# Reading the interface between a minibinder and an Apea-like HEPN domain

The surface covered by this 93-residue minibinder combined a helical face, where phenylalanines sat among charged side chains, with a neighboring set of strands bearing isoleucines. It belonged to an Apea-like HEPN domain-containing protein from Gammaproteobacteria. All structures and binding outcomes here were computed, not measured.

Target sequence: MEQMDELSFTFFKLFSRMEYALKAASFNNGDGNANANWTAFAGHIDAAFQALDDSSLKEAIEYILKNPPKKQVIKDGLINWSSVEPSHQNTTDLLILYIRRVRNNLFHGGKFNEHWFDPERSEELISSSICVLESALPLSQDVQDAYDG

Starting binder: SALAVYRKIFDGRYNSLMSFAREVGKKSKLGRRIYKKVKKDANKVRKEFYYEVENDEDNREKILDEFNDALFDLAAILILNYEDVFKEDAEEN

A model of the two together, with the target as the first chain:
Amino acid sequence: MEQMDELSFTFFKLFSRMEYALKAASFNNGDGNANANWTAFAGHIDAAFQALDDSSLKEAIEYILKNPPKKQVIKDGLINWSSVEPSHQNTTDLLILYIRRVRNNLFHGGKFNEHWFDPERSEELISSSICVLESALPLSQDVQDAYDG
Amino acid sequence: SALAVYRKIFDGRYNSLMSFAREVGKKSKLGRRIYKKVKKDANKVRKEFYYEVENDEDNREKILDEFNDALFDLAAILILNYEDVFKEDAEEN
């Protein structure tokens, strides 16, 4: 397995397991189909997340904010790419919205294990996304408990 | 037409999911069971997407986003079982 494929699988596993944990904890939409409520999770942890003092985390956050993943959109009846910042309630929410774009873009347009972005840029976005998610996870005990099983 | 573009974007993601599901299905008995489940559910998601996007012109972008999430839920099933499918393949062969 190529190094990028291994990194991508690590990211998808982390993201997918966290999404399950949100649904199993209190961060779901409460309607019939239990969808994860990432915005509520971000709001719950935002103060604690902003208080974290870790240099690797700060570097990961800076990278994502300076190199935001693009979103595939439809403009004038054609497929296009948007760098428009998504609506968000706080910085943690913004970071998570960007990380959801990273997930979406890894699966876009072909085989799961093809390179969808510049390999150098994609590797750093994925690594930074992993760092952010791992730092966010333990900030809610309910989510951490569901994550651990 | 605008409808055709929404379908094209969804179909690209659906085809990517199905390509990955087929590779998982080739690896082991576990992989084949997962492939069959994902295929059945993905086909249901696709049929519902086509109905909704055709019959609700005002909300097509929202519909695409919601059904995109449905495809990623199925992708999560493949991803979370990926290594286990390969481990079972080695043990069976």

At the outset, binder helix 1 lay against the target's strand residues Gln72, Ile74 and Ile79, while helix 3 covered the helical face, including Phe9, Phe12 and Phe107. Each variant was compared with the parent sequence, meaning the best design up to that point.

## 1. F20V

The binder bearing F20V was predicted to perform like the parent sequence. In helix 1, Phe20 had rested against target Phe112, whereas valine met target Trp116, and binder Leu80 lost touch with target Ser16. One hydrophobic contact may have substituted for another. Phe20 stayed.

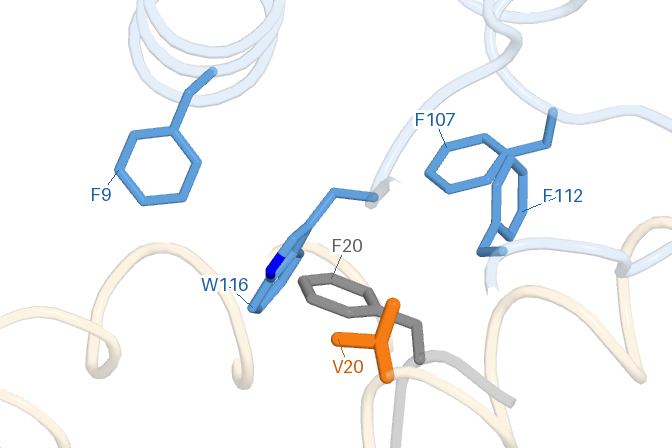
F20V, with the old side chain in gray, the new one in orange, and target Phe9, Phe107, Phe112 and Trp116 in blue. Throughout, dashed lines are the polar contacts of just the one model drawn; only those that persist from model to model count as bonds in the text.

## 2. I79V

Helix 3 received I79V, and the predicted outcome was essentially no change. Valine still reached target Phe12 and Lys13 but no longer Phe112. Binder Ser16 also lost its hydrogen bond to the target backbone, and binder Asp65 its salt bridge. The shorter branched side chain apparently preserved enough packing, but Ile79 was kept.

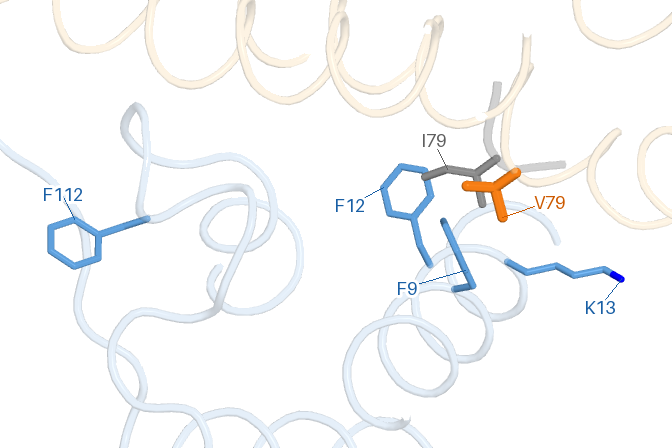
I79V beside target Phe9, Phe12, Lys13 and Phe112.

## 3. Y6L

With Y6L, the binder was expected to bind about equally well. Both side chains leaned on target Ile74 from helix 1, suggesting that this contact needed neither a ring nor a hydroxyl. Binder Ser16 again lost its hydrogen bond without evident cost. Tyr6 remained.

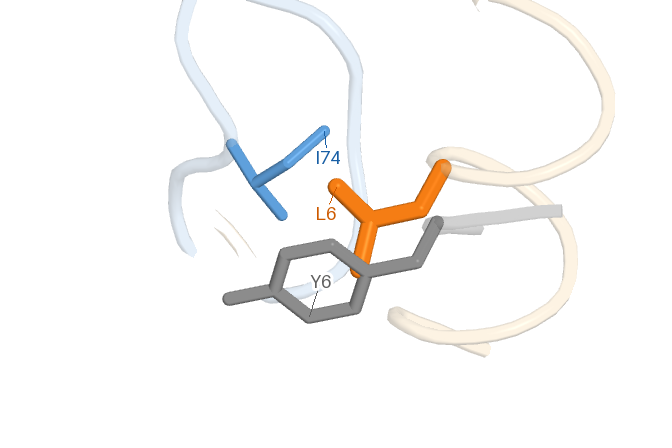
Y6L beside target Ile74.

## 4. N68I

Introducing N68I raised predicted binding. This helix 3 position only grazed target Asn104 before and after, so direct contact did not explain the gain. Elsewhere, binder Arg13 gained a hydrogen bond to the target's Asn104 backbone and contact with its Phe107, while binder Phe20 and Ala75 lost their contacts with target Phe112 and Phe107, respectively. Isoleucine suits a helix better than asparagine and may have altered how the binder sat. N68I was carried forward.

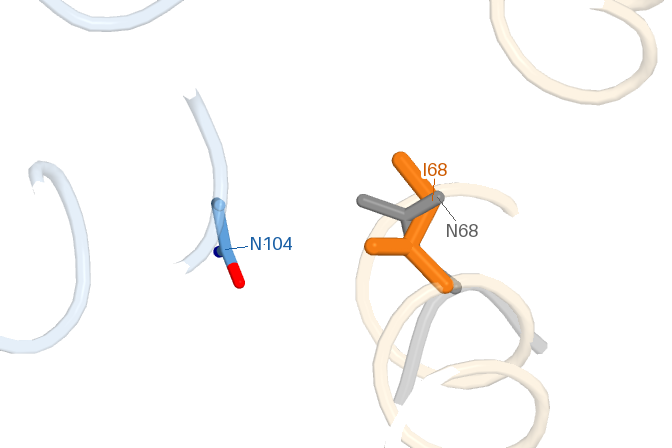
N68I near target Asn104.

## 5. G12N

The G12N variant was predicted to engage the target about as strongly as the parent sequence. Gly12 in helix 1 had only skimmed target Phe107, Gly109 and Gly110. Asparagine settled against target His108, but binder Arg13 came away from Phe107, possibly an even trade. Gly12 stayed.

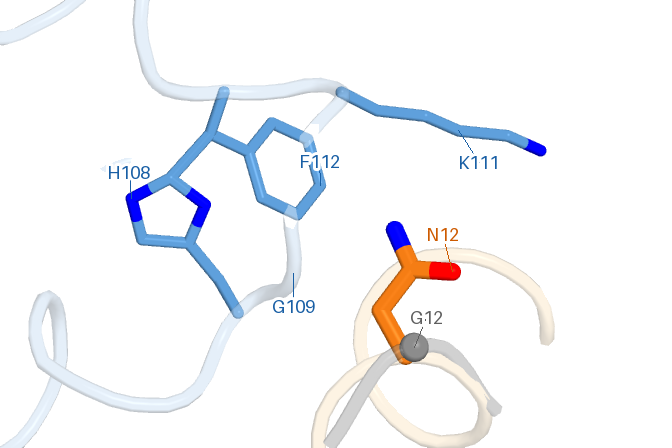
G12N with target His108, Gly109, Lys111 and Phe112.

## 6. V5F

According to the structural model, V5F left binding largely unaffected. Val5, early in helix 1, had contacted target Ile74, Leu78 and Ile79. Phenylalanine kept these and added Gly77, but the broader coverage brought no evident benefit, and the mutation was set aside.

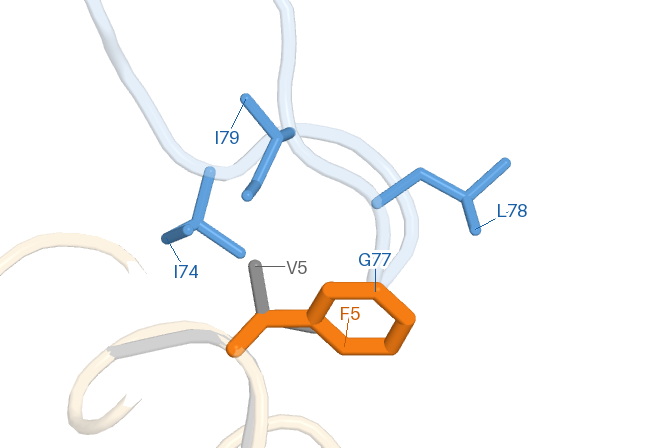
V5F with target Ile74, Gly77, Leu78 and Ile79.

## 7. V5A

The binder bearing V5A outperformed the parent sequence in the prediction. Alanine retained only the contact with target Ile74, so added packing was not the reason. A small side chain may have let helix 1 sit more comfortably against the strands, although the neutral phenylalanine result argued against a simple size rule. V5A joined N68I in the parent sequence.

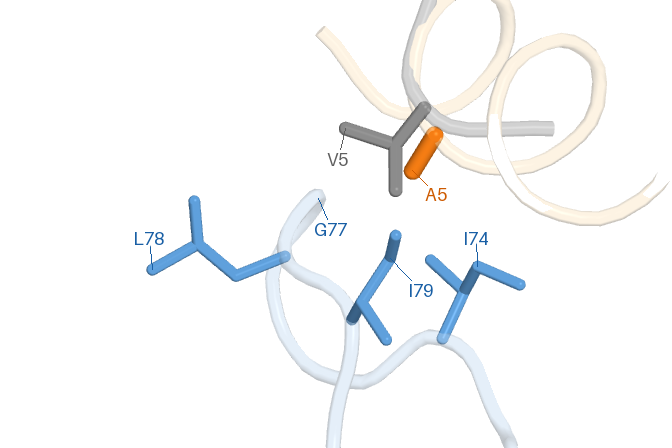
V5A with target Ile74, Gly77, Leu78 and Ile79.

## 8. L80D

Helix 3 received L80D, and the outcome was a large decline in predicted binding. Leucine had nestled against target Ser16 and Arg17, whereas aspartate held no lasting contact, despite the positive charge nearby. The site probably favored nonpolar packing over a short carboxylate that is costly to strip of water. Leu80 was kept.

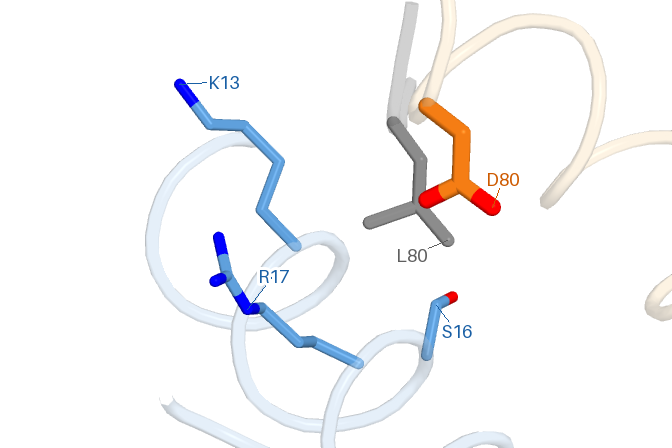
L80D near target Lys13, Ser16 and Arg17.

## 9. A75L

With A75L, the binder was expected to bind less well. Ala75 in helix 3 had touched target Phe12, and leucine reached Phe107 too. Binder Ala76 and Leu80 also gained contacts with target Phe12 and Lys13, respectively. The extra contacts may have reflected crowding where the helices approached closely. Ala75 remained.

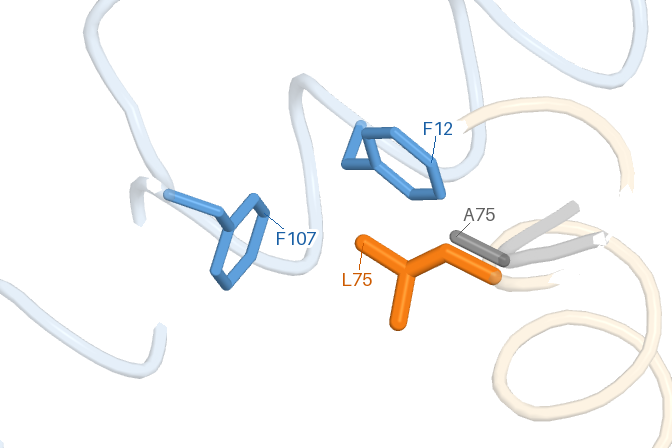
A75L beside target Phe12 and Phe107.

## 10. A5S

Introducing A5S left predicted binding intact. Serine preserved the contact with target Ile74 and added a hydrogen bond to the backbone of target Gly77. That fitted a preference for small residues here, with the new bond perhaps only replacing one to water. Ala5 stayed.

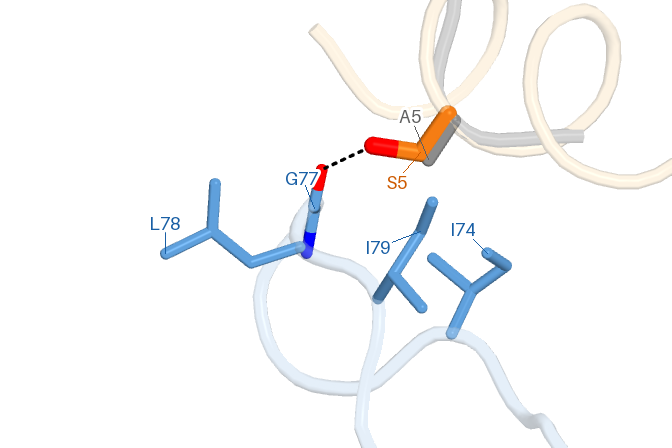
A5S with target Ile74, Gly77, Leu78 and Ile79.

## 11. I9H

The I9H variant was predicted to engage the target less strongly than the parent sequence. From helix 1, Ile9 had spanned target Gln72, Ile74 and Ile79. Histidine lost Ile74, although binder Ala5 picked up target Gly77. A flat, polar ring was probably a poor match for this largely aliphatic patch, and Ile9 was retained.

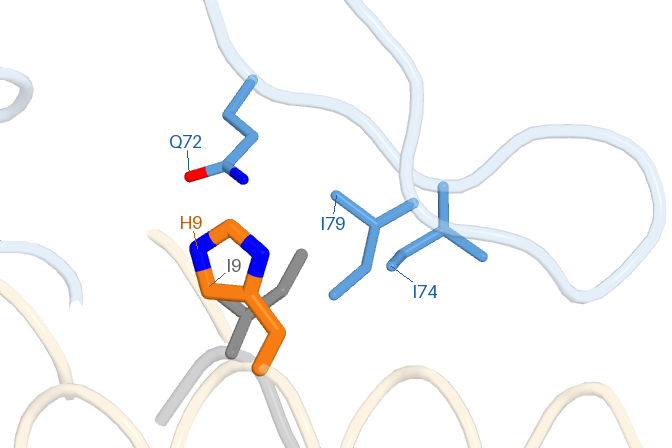
I9H beside target Gln72, Ile74 and Ile79.

## 12. R13Y

According to the structural model, R13Y increased binding. Arg13 in helix 1 had hydrogen-bonded to target Gln72 and the Asn104 backbone while lying against His108. Tyrosine gave up the Gln72 bond, kept the rest and also pressed against Asn104. Binder Phe72 and Ala75 lost contact with target Phe12. The stiffer ring may have supplied packing and a hydrogen bond at a lower cost in flexibility. R13Y was carried forward with V5A and N68I.

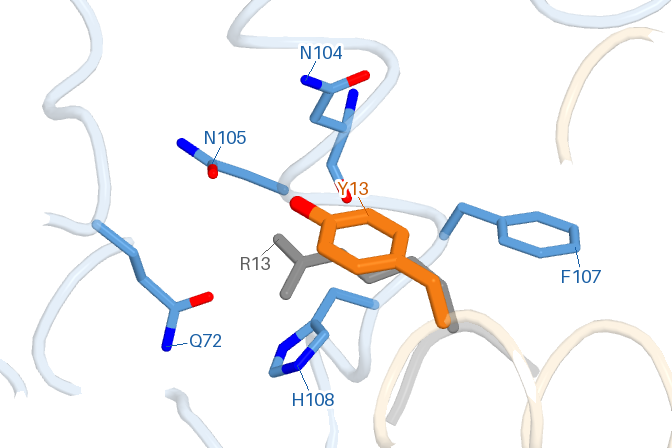
R13Y with target Gln72, Asn104, Asn105, Phe107 and His108.

## 13. E52R

The binder bearing E52R was predicted to perform much like the parent sequence. Neither side chain at this helix 2 position maintained contact with the target, which probably explained why reversing the charge mattered so little. Glu52 stayed.

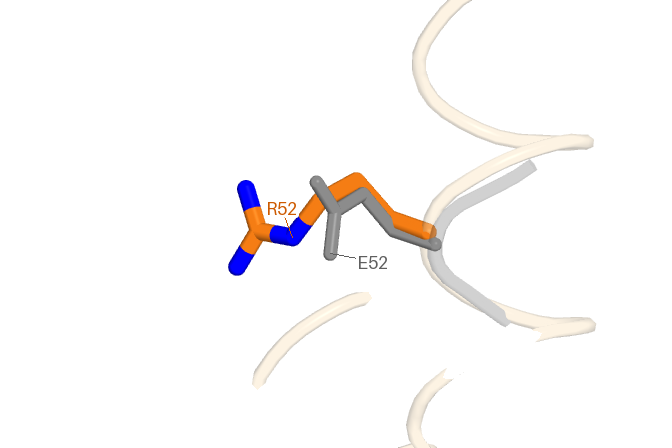
E52R, with no target residue close enough to be drawn.

## 14. I68N

The reversion I68N was made, and predicted binding declined. Isoleucine had merely brushed target Asn104, and asparagine made no persistent contact. Isoleucine was thus favored both with and without V5A and R13Y, plausibly through an effect on helix 3 itself. Ile68 was kept.

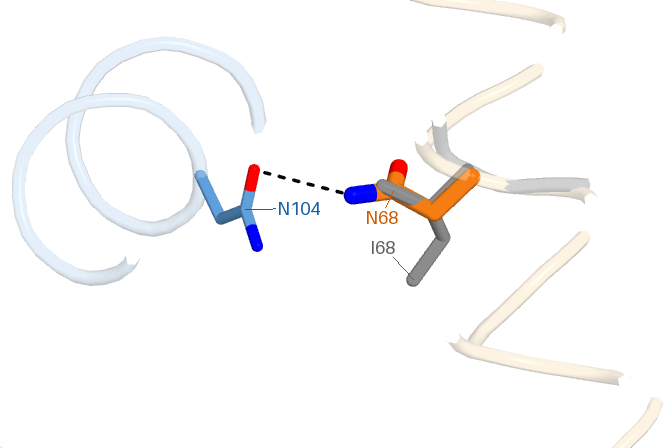
I68N near target Asn104.

## 15. A70K

With A70K, the binder was expected to bind about equally well. Although this position lay in helix 3, neither alanine nor lysine engaged the target steadily, so the added charge probably stayed clear of the interface. Ala70 remained.

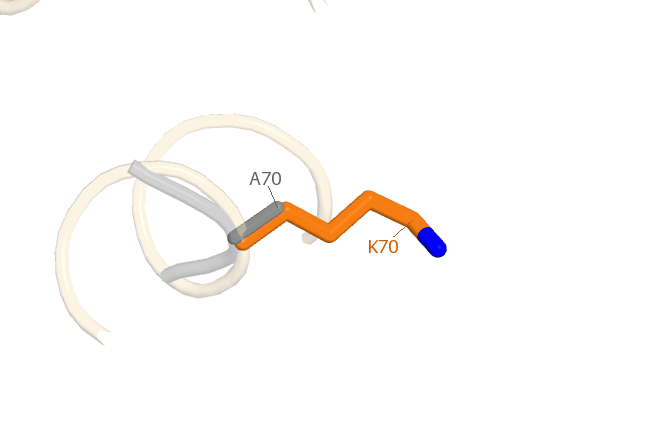
A70K, with no target residue near enough to be shown.

## 16. I9F

Introducing I9F lowered predicted binding. Phenylalanine kept isoleucine's contacts with target Gln72, Ile74 and Ile79 and added Val73, but this position's backbone hydrogen bond to target His108 disappeared. So did the salt bridges from binder Glu61 and Asp65 to target Lys71, and from binder Asp69 to target Arg103. Together with I9H, this suggested that rings fitted here less well than a branched aliphatic side chain. Ile9 stayed.

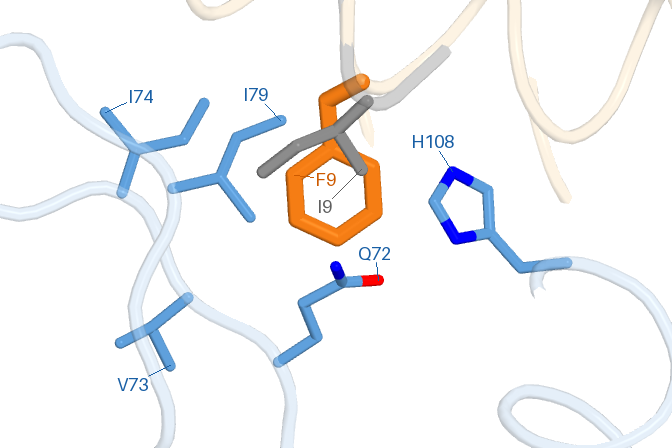
I9F with target Gln72, Val73, Ile74, Ile79 and His108.

## The best design and what this target favored

The best design carried V5A, R13Y and N68I. It ranked far above the start in predicted binding, and its interface was modelled with confidence.

Final binder: SALAAYRKIFDGYYNSLMSFAREVGKKSKLGRRIYKKVKKDANKVRKEFYYEVENDEDNREKILDEFIDALFDLAAILILNYEDVFKEDAEEN

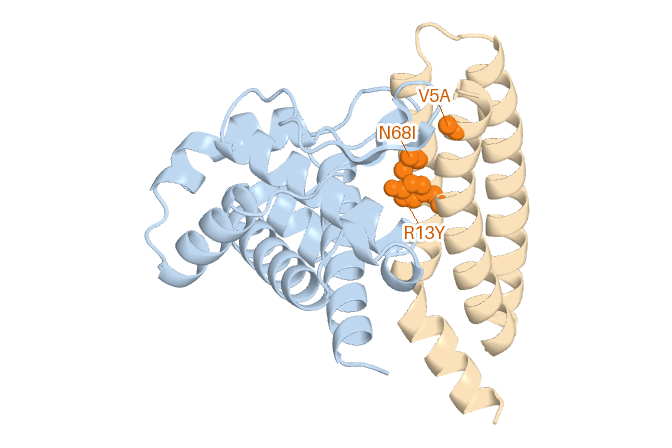
The final complex, with the target in pale blue, the binder in pale orange and the side chains that differ from the start as orange spheres.

On binder helix 1, the predictions favored a small residue at position 5, either alanine or serine, and isoleucine at 9 against the target's strands. At 13, they preferred tyrosine to arginine beside target Asn104 and His108. Position 6 accepted either tyrosine or leucine.

On binder helix 3, they favored isoleucine at 68, alanine at 75, isoleucine or valine at 79, and leucine at 80. Binder Phe72 covered target Arg103, Asn104 and Phe107, and binder Tyr82 met target Phe9. Acidic binder residues paired with basic target residues: Glu61 and Asp65 with Lys71, Asp69 with Arg100 and Arg103, Asp73 with Lys23 (despite nearby target Glu19), and Glu83 with Lys13. These aromatic and acidic positions were never mutated, so their roles rested on the modelled structure alone.

The predictions argued against rings at binder position 9, asparagine at 68, extra bulk at 75 and, most strongly, aspartate at 80. Overall, they favored side chains suited to the space and polarity of each site over ones that simply touched more of the target.